Target, a bacterial lactonase family protein or one domain of it: MTISDADARPRAVLGYLPDGTTNLVFADAQGTSRAVVGVEPDGSTHALFSDRAGKIRTLVGVGADGVPSVSVLNENQGGGSPEAP

Starting binder, a nanobody: QVQLQESGGGLVQAGGSLRLSCAASGITSDNYVMAWYRQTPGKQRERIAIIFDEGHTQYVDSVKGRFTISRDDAKNTMYLQMNSLIPEDTAVYYCNLLVLSPFQLRLFWGRGTQVTVSS

Predicted starting complex, target first:
């Protein structure tokens, strides 16, 4: 299922793939995927948000094992990696 | 077809170091997140490190300061440098890839590589 804007550009796509993947993807007018929610073939779930350049900035989910995860990127690194110069 | 190839596992003495690699092939998008998971028998698989496409990283507390995740985007390869290993690090280590394409989000797993830390 595809929802398009006035210029026939895809803006929302609800997809079911042969491998069992199901996601709802929202794209901006440049065709960049900006928000996604979905279920993967292994039963895990994810919600993902990217910026205008397509960089993933927020990723939340629950693994197939039931373990939740949250990753939110700010202007600096997360998770304790060495700082970039 | 995205495929993940892990390497670098093996047997190492406590206090030692090991470097794992995960090479990804068949990726058609620049937007992917890579992670390392590990699993001991009888326990749930645990994400221990994650690296984003701009190089931001996050670690669980049990490996912070000892493990370093990195990526080489020219080779579509992720690395896990494991230092100061302890027997509790013994596990199967899996690489994990989450790929964002224009209208799909896809999850891929490697087959795993065994790391065994002995005293």
């Amino acid at each position: 299922m595809t929802i398009s804007d006035a210029d026939a550009r895809p803006r929302a796509v609800l997809g079911y793939l042969p491998d069992g993947t199901t996601n709802l993807v929202f794209a901006d007018a440049q065709g960049t995927s900006r928000a996604v929610v979905g279920v993967e073939p292994d039963g895990s779930t994810h919600a993902l948000f990217s910026d205008r350049a397509g960089k993933i900035r927020t990723l939340v989910g629950v693994g197939a094992d039931g373990v939740p995860s949250v990753s939110v990127l700010n202007e600096n690194q997360g998770g304790g990696s060495p700082e970039a110069p | 077809q995205v495929q993940l190839q892990e390497s670098g596992g093996g047997l190492v003495q406590a206090g030692g170091s090991l470097r794992l690699s995960c090479a990804a092939s068949g990726i058609t998008s620049d937007n992917y997140v890579m992670a390392w998971y590990r699993q001991t028998p009888g326990k749930q698989r645990e994400r221990i490190a994650i690296i984003f496409d701009e190089g931001h990283t996050q670690y669980v507390d049990s490996v912070k300061g000892r493990f370093t995740i990195s990526r080489d985007d020219a080779k579509n390869t992720m690395y896990l440098q494991m230092n100061s290993l302890i027997p509790e690090d013994t596990a199967v280590y899996y690489c994990n890839l989450l790929v964002l394409s224009p209208f799909q989000l896809r999850l891929f797993w490697g087959r795993g590589t065994q790391v065994t830390v002995s005293s």

The site spans target strands bearing V13, V25, V36, L48, L59 and L73, with adjoining loop residues such as S33 and I56. The binder's CDR3 covers much of this hydrophobic surface, while CDR1 and CDR2 lie around target G54, I56 and S71. Numbering is sequential along each chain and follows no antibody scheme. All structures and effects described here are model predictions, plausible but untested by experiment.

## Mutant 1: the CDR3 tip

Introduced into the starting design, P102->Y and F103->I produce a predicted loss in binding. Binder P102 only grazes target S33, but F103 rests against target P10, V13, V25 and A27. The mutant has no reliable pose; losing either the proline's rigidity or the broad ring could be responsible.

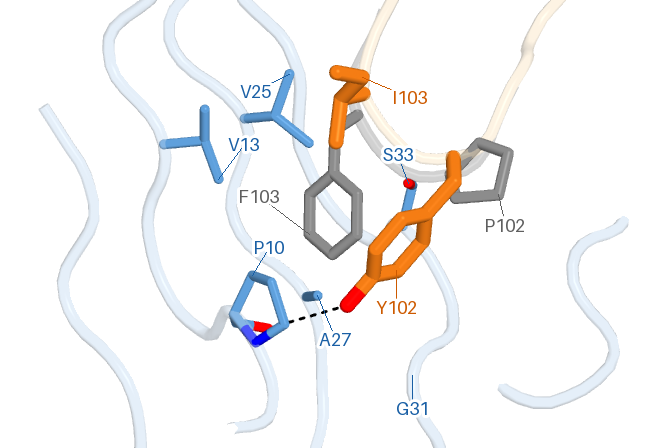
P102->Y and F103->I near target P10, V13 and S33, with old side chains gray, new ones orange and target residues blue. Here and below, any dashes link polar atoms that lie close in one sampled model; only those that persist from model to model count as bonds in the text.

## Mutant 2: positions 58 and 101

With Q58->H and S101->Y, predicted affinity is about maintained. In CDR2, H58 loses the glutamine's hydrogen bond to target S71, while in CDR3, Y101 gains a backbone hydrogen bond to target S33. The changes may offset each other, and neither is kept.

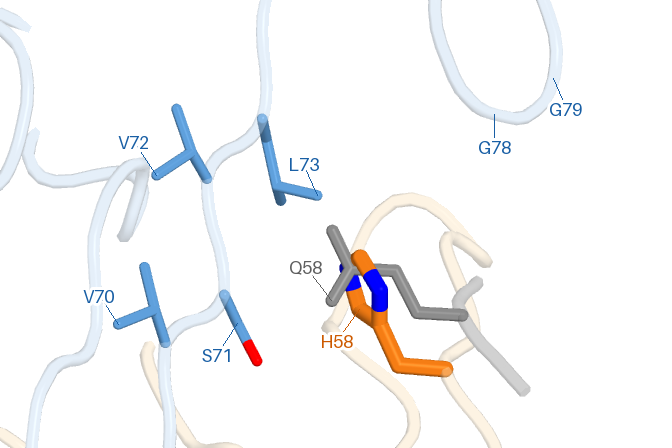
Q58->H beside target S71, V72 and G79.

## Mutant 3: positions 31 and 101

The binder bearing N31->G and S101->V is expected to engage the target about as tightly as the current lead. Glycine removes a CDR1 hydrogen bond to the target G54 backbone, and valine, like serine, only brushes target S33. New contact between binder D53 and target K55 may compensate. The lead is unchanged.

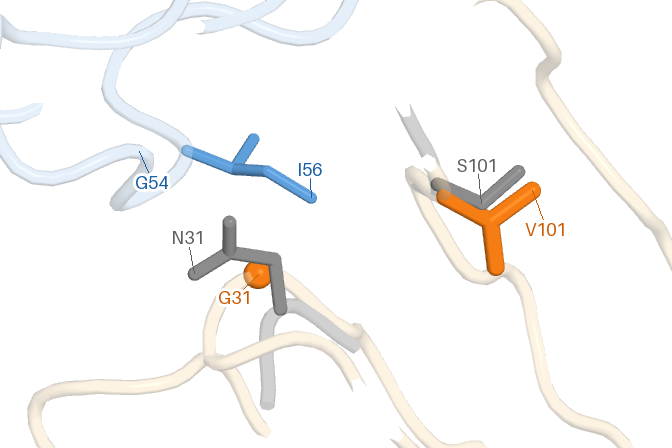
N31->G and S101->V, with target G54 and I56.

## Mutant 4: positions 103 and 105

Together, F103->Y and L105->I weaken predicted binding. In the lead, L105 lies against target V36 and L48, and its backbone hydrogen-bonds to target N23. Isoleucine branches closer to the backbone and tyrosine adds a hydroxyl, but with no dependable pose their effects cannot be separated.

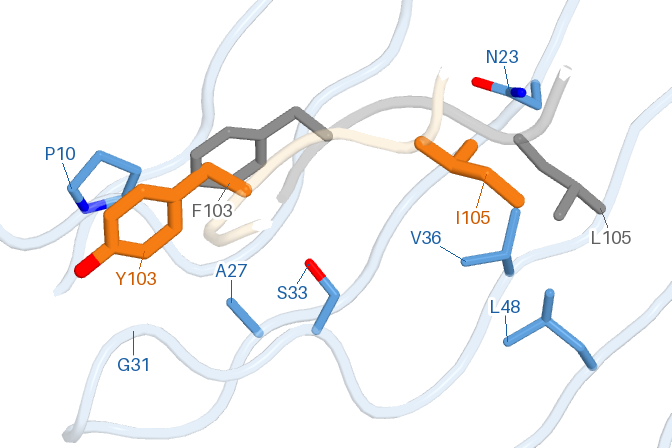
F103->Y and L105->I near target P10, A27, V36 and L48.

## Mutant 5: positions 98 and 105

Predicted affinity worsens with L98->F and L105->D. Phenylalanine enlarges a CDR3 residue that meets target H46 and L59, and aspartate puts a charge where leucine meets target V36 and L48. Burying that charge is probably costly, although the model settles on no pose.

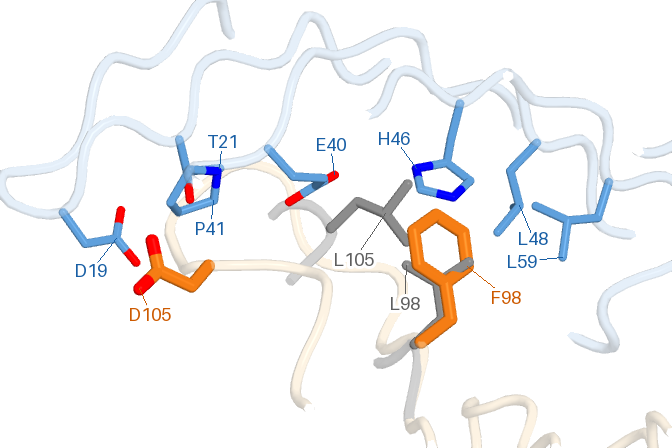
L98->F and L105->D near target H46, L48 and L59, overlaid on the earlier design's pose.

## Mutant 6: positions 98 and 103

The binder bearing L98->Y and F103->L is predicted to hold the target less tightly than the current lead. Its pose is uncertain. Tyrosine may crowd target H46 and L59, or leucine may cover too little of the patch around target V13.

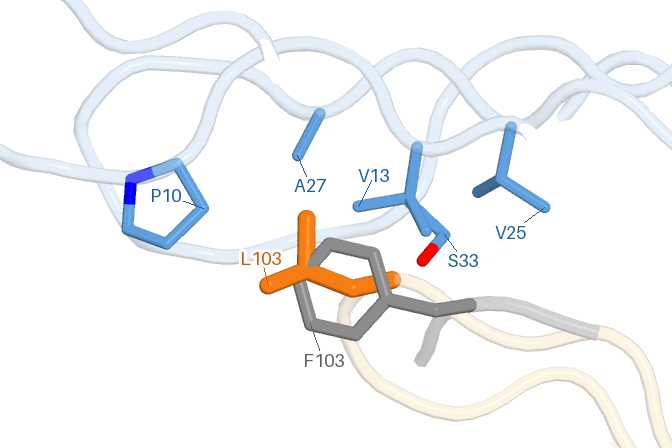
F103->L beside target P10, V13, V25 and A27.

## Mutant 7: positions 33 and 58

In the current lead, V33->L and Q58->N produce a computed loss in binding. Leucine reshapes the CDR1 contact with target I56, and the shorter asparagine may fall short of target S71. No trustworthy pose emerges to confirm either explanation.

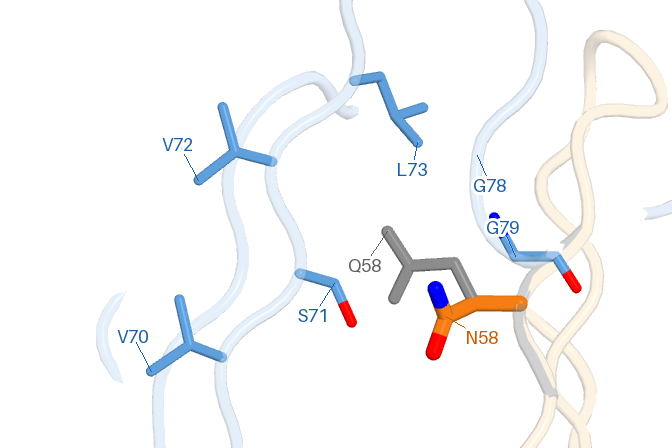
Q58->N near target S71 and G79, overlaid on the earlier design's pose.

## Mutant 8: a CDR3 pair

With F103->I and L105->Y, expected affinity falls. The substitutions remove the ring beside target V13 and introduce a larger, more polar side chain beside target V36 and L48. Either could disturb the packing, and the binder's placement remains unresolved.

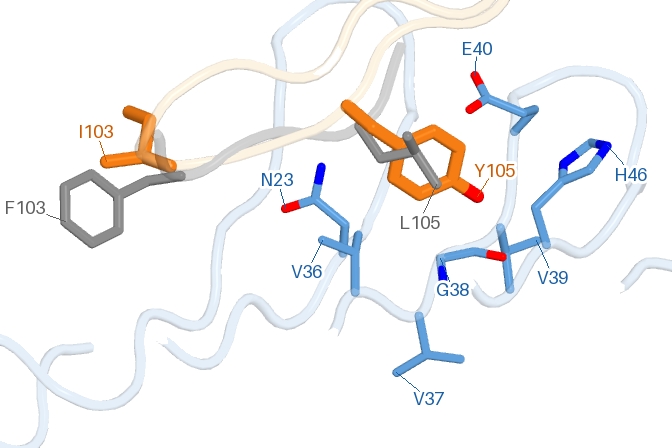
F103->I and L105->Y, with target N23, V36 and H46.

## Mutant 9: positions 53 and 103

The binder bearing D53->W and F103->E is predicted to bind far less tightly than the current lead, and lacks a credible pose. Tryptophan adds bulk where CDR2 skims target G54, K55 and I56. Glutamate brings charge to the nonpolar patch around target V13, a likely but unisolated cause.

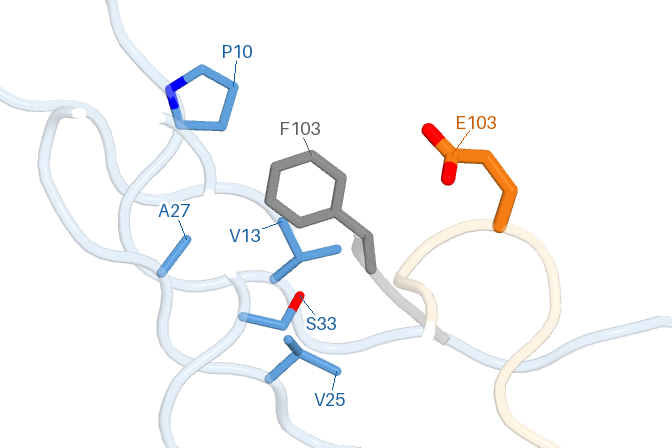
F103->E near target P10, V13 and V25, overlaid on the earlier design's pose.

## Mutant 10: positions 105 and 107

Introduced together, L105->F and L107->F produce little net change in predicted binding. F105 retains target V36 and L48 and reaches H46, but loses the backbone bond to N23. F107 keeps target E40 and loses H46, while the salt bridge from binder R106 to target D19 disappears. The rings seem to fit without benefit and are not kept.

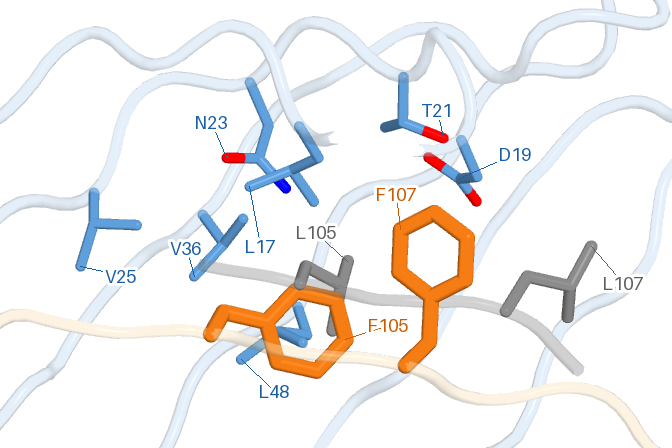
L105->F and L107->F, with target N23, V36 and L48.

## Mutant 11: positions 55 and 57

With G55->T and T57->G in CDR2, predicted affinity improves. Neither new residue touches the target steadily, and the old ones scarcely did. Binder N31 gains contact with target I56, but binder E54 and Q58 lose their polar bonds to target R57 and S71, respectively. These contacts do not explain the gain; moving the glycine may favor a better loop shape. This mutant becomes the current lead.

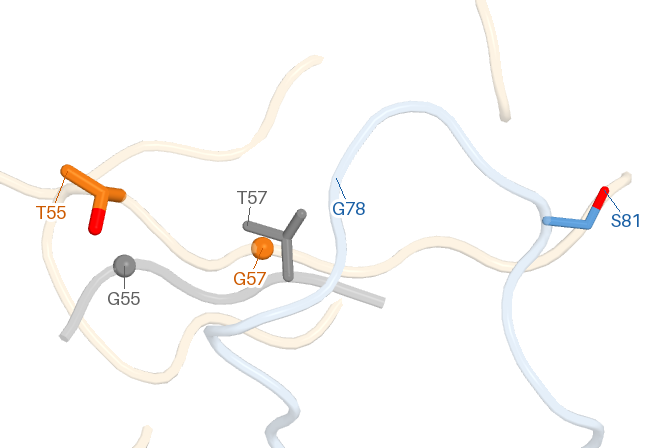
G55->T and T57->G near target G78 and S81.

## Mutant 12: positions 52 and 98

The binder bearing F52->D and L98->K is expected to engage the target less tightly than the current lead. In CDR2, F52 lies against target S71 and L73, whereas aspartate retains only L73. K98 trades contact with target L59 for a salt bridge to E40, and the pose shifts. The lost packing plausibly outweighs the new bridge.

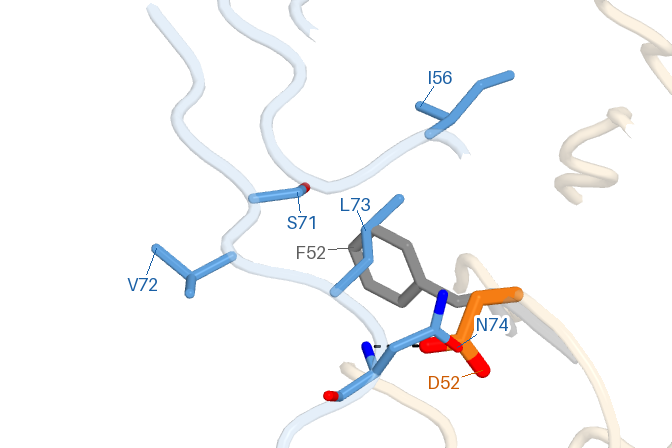
F52->D beside target I56, S71 and L73.

## Mutant 13: two CDR1 positions

Placed in the current lead, N31->S and V33->F reduce predicted binding. S31 preserves the hydrogen bond to target G54 but loses I56, while F33 touches both target I56 and L59. Binder F103 loses its backbone bond to target S33, and binder L105 leaves target L48, suggesting that the added bulk displaces CDR3.

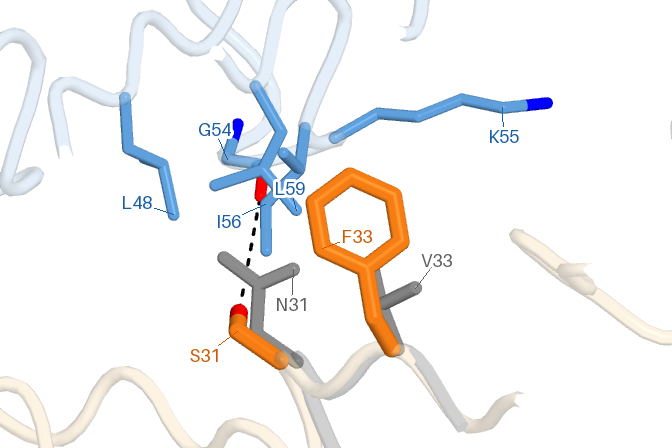
N31->S and V33->F near target G54, I56 and L59.

## Mutant 14: positions 31 and 103

Computed affinity drops sharply with N31->L and F103->Q, and no pose is well supported. Leucine's side chain cannot hydrogen-bond to target G54, and glutamine offers a polar amide to the patch around target V13. Since mutant 3 tolerates losing the asparagine, suspicion falls mainly on glutamine.

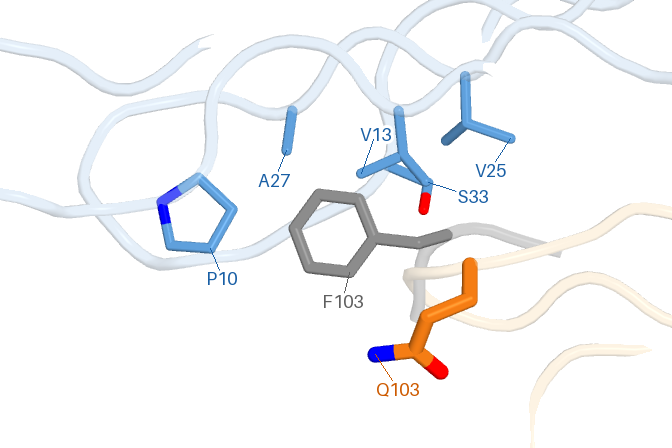
F103->Q beside target P10, V13, V25 and A27.

## Mutant 15: two CDR3 positions

The binder bearing L98->R and F103->Y is predicted to engage the target more tightly than the current lead. R98 forms a salt bridge with target E40 and, unlike lysine in mutant 12, keeps contact with L59. Y103 retains target P10, V13, A27 and the backbone bond to S33, exchanging V25 for G31. Binder I50 and L100 gain target S71 and L48, respectively, although binder R106 loses its bridge to target D19.

Neither substitution can be credited alone, but tyrosine's fit here points toward L105->I as the difficulty in mutant 4. Both substitutions are carried forward.

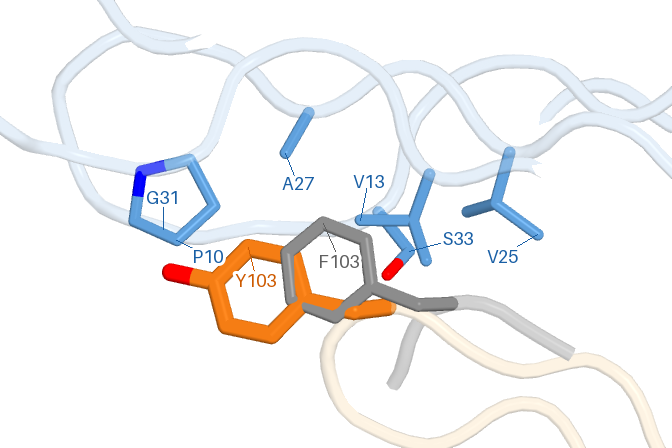
F103->Y beside target P10, V13, A27 and G31.

## Mutant 16: positions 33 and 56

Introduced into the current lead, V33->I and H56->N produce a predicted gain in binding. I33 keeps the contact with target I56, N56 keeps that with target L73, and binder I50 now reaches target L59. Isoleucine preserves valine's branching and may fill the space more snugly, though the contacts barely change. Both substitutions are kept.

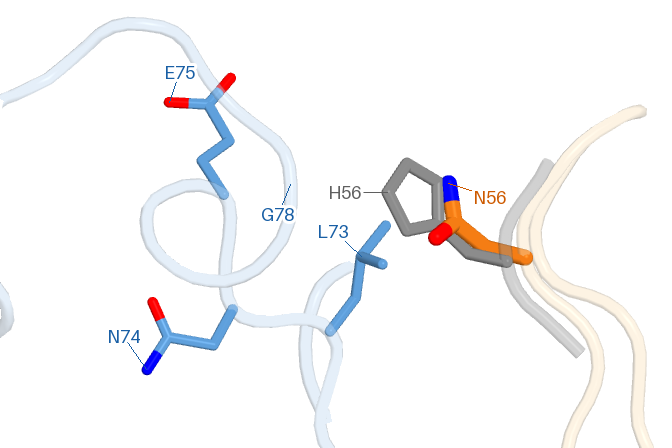
H56->N beside target L73, N74 and E75.

## The final design and the target's preferences

The best design overall is mutant 16, which carries V33->I, G55->T, H56->N, T57->G, L98->R and F103->Y. Its predicted binding is far better than the starting design's, and its interface is modelled with confidence.

Final sequence: QVQLQESGGGLVQAGGSLRLSCAASGITSDNYIMAWYRQTPGKQRERIAIIFDETNGQYVDSVKGRFTISRDDAKNTMYLQMNSLIPEDTAVYYCNLRVLSPYQLRLFWGRGTQVTVSS

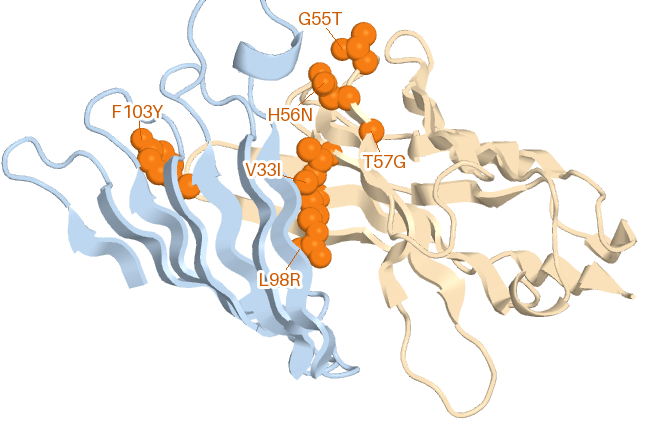
The final complex, with the target pale blue, the binder pale orange and side chains that differ from the start as orange spheres.

The predictions favor a hydrophobic CDR3 interface with polar contacts around it. Binder position 103 suits an aromatic ring against target P10, V13 and A27. Position 105 suits leucine, or tolerates phenylalanine, against target V36 and L48, while binder L100 spans target S33, L48 and I56. At position 98, arginine can both pair with target E40 and lie along L59.

Outside CDR3, the model favors isoleucine at binder position 33 against target I56, phenylalanine at 52 against target I56, S71 and L73, and the T55 and G57 pairing in CDR2. Hydrogen bonds from the CDR3 backbone to target N23 and S33 complete the fit.

The predictions disfavor aliphatic, amide or acidic residues at binder position 103, aspartate at 52 or 105, aromatic rings at 98, and leucine or phenylalanine at 33. Every substitution was tested with a partner, so these preferences remain inferences from pairs.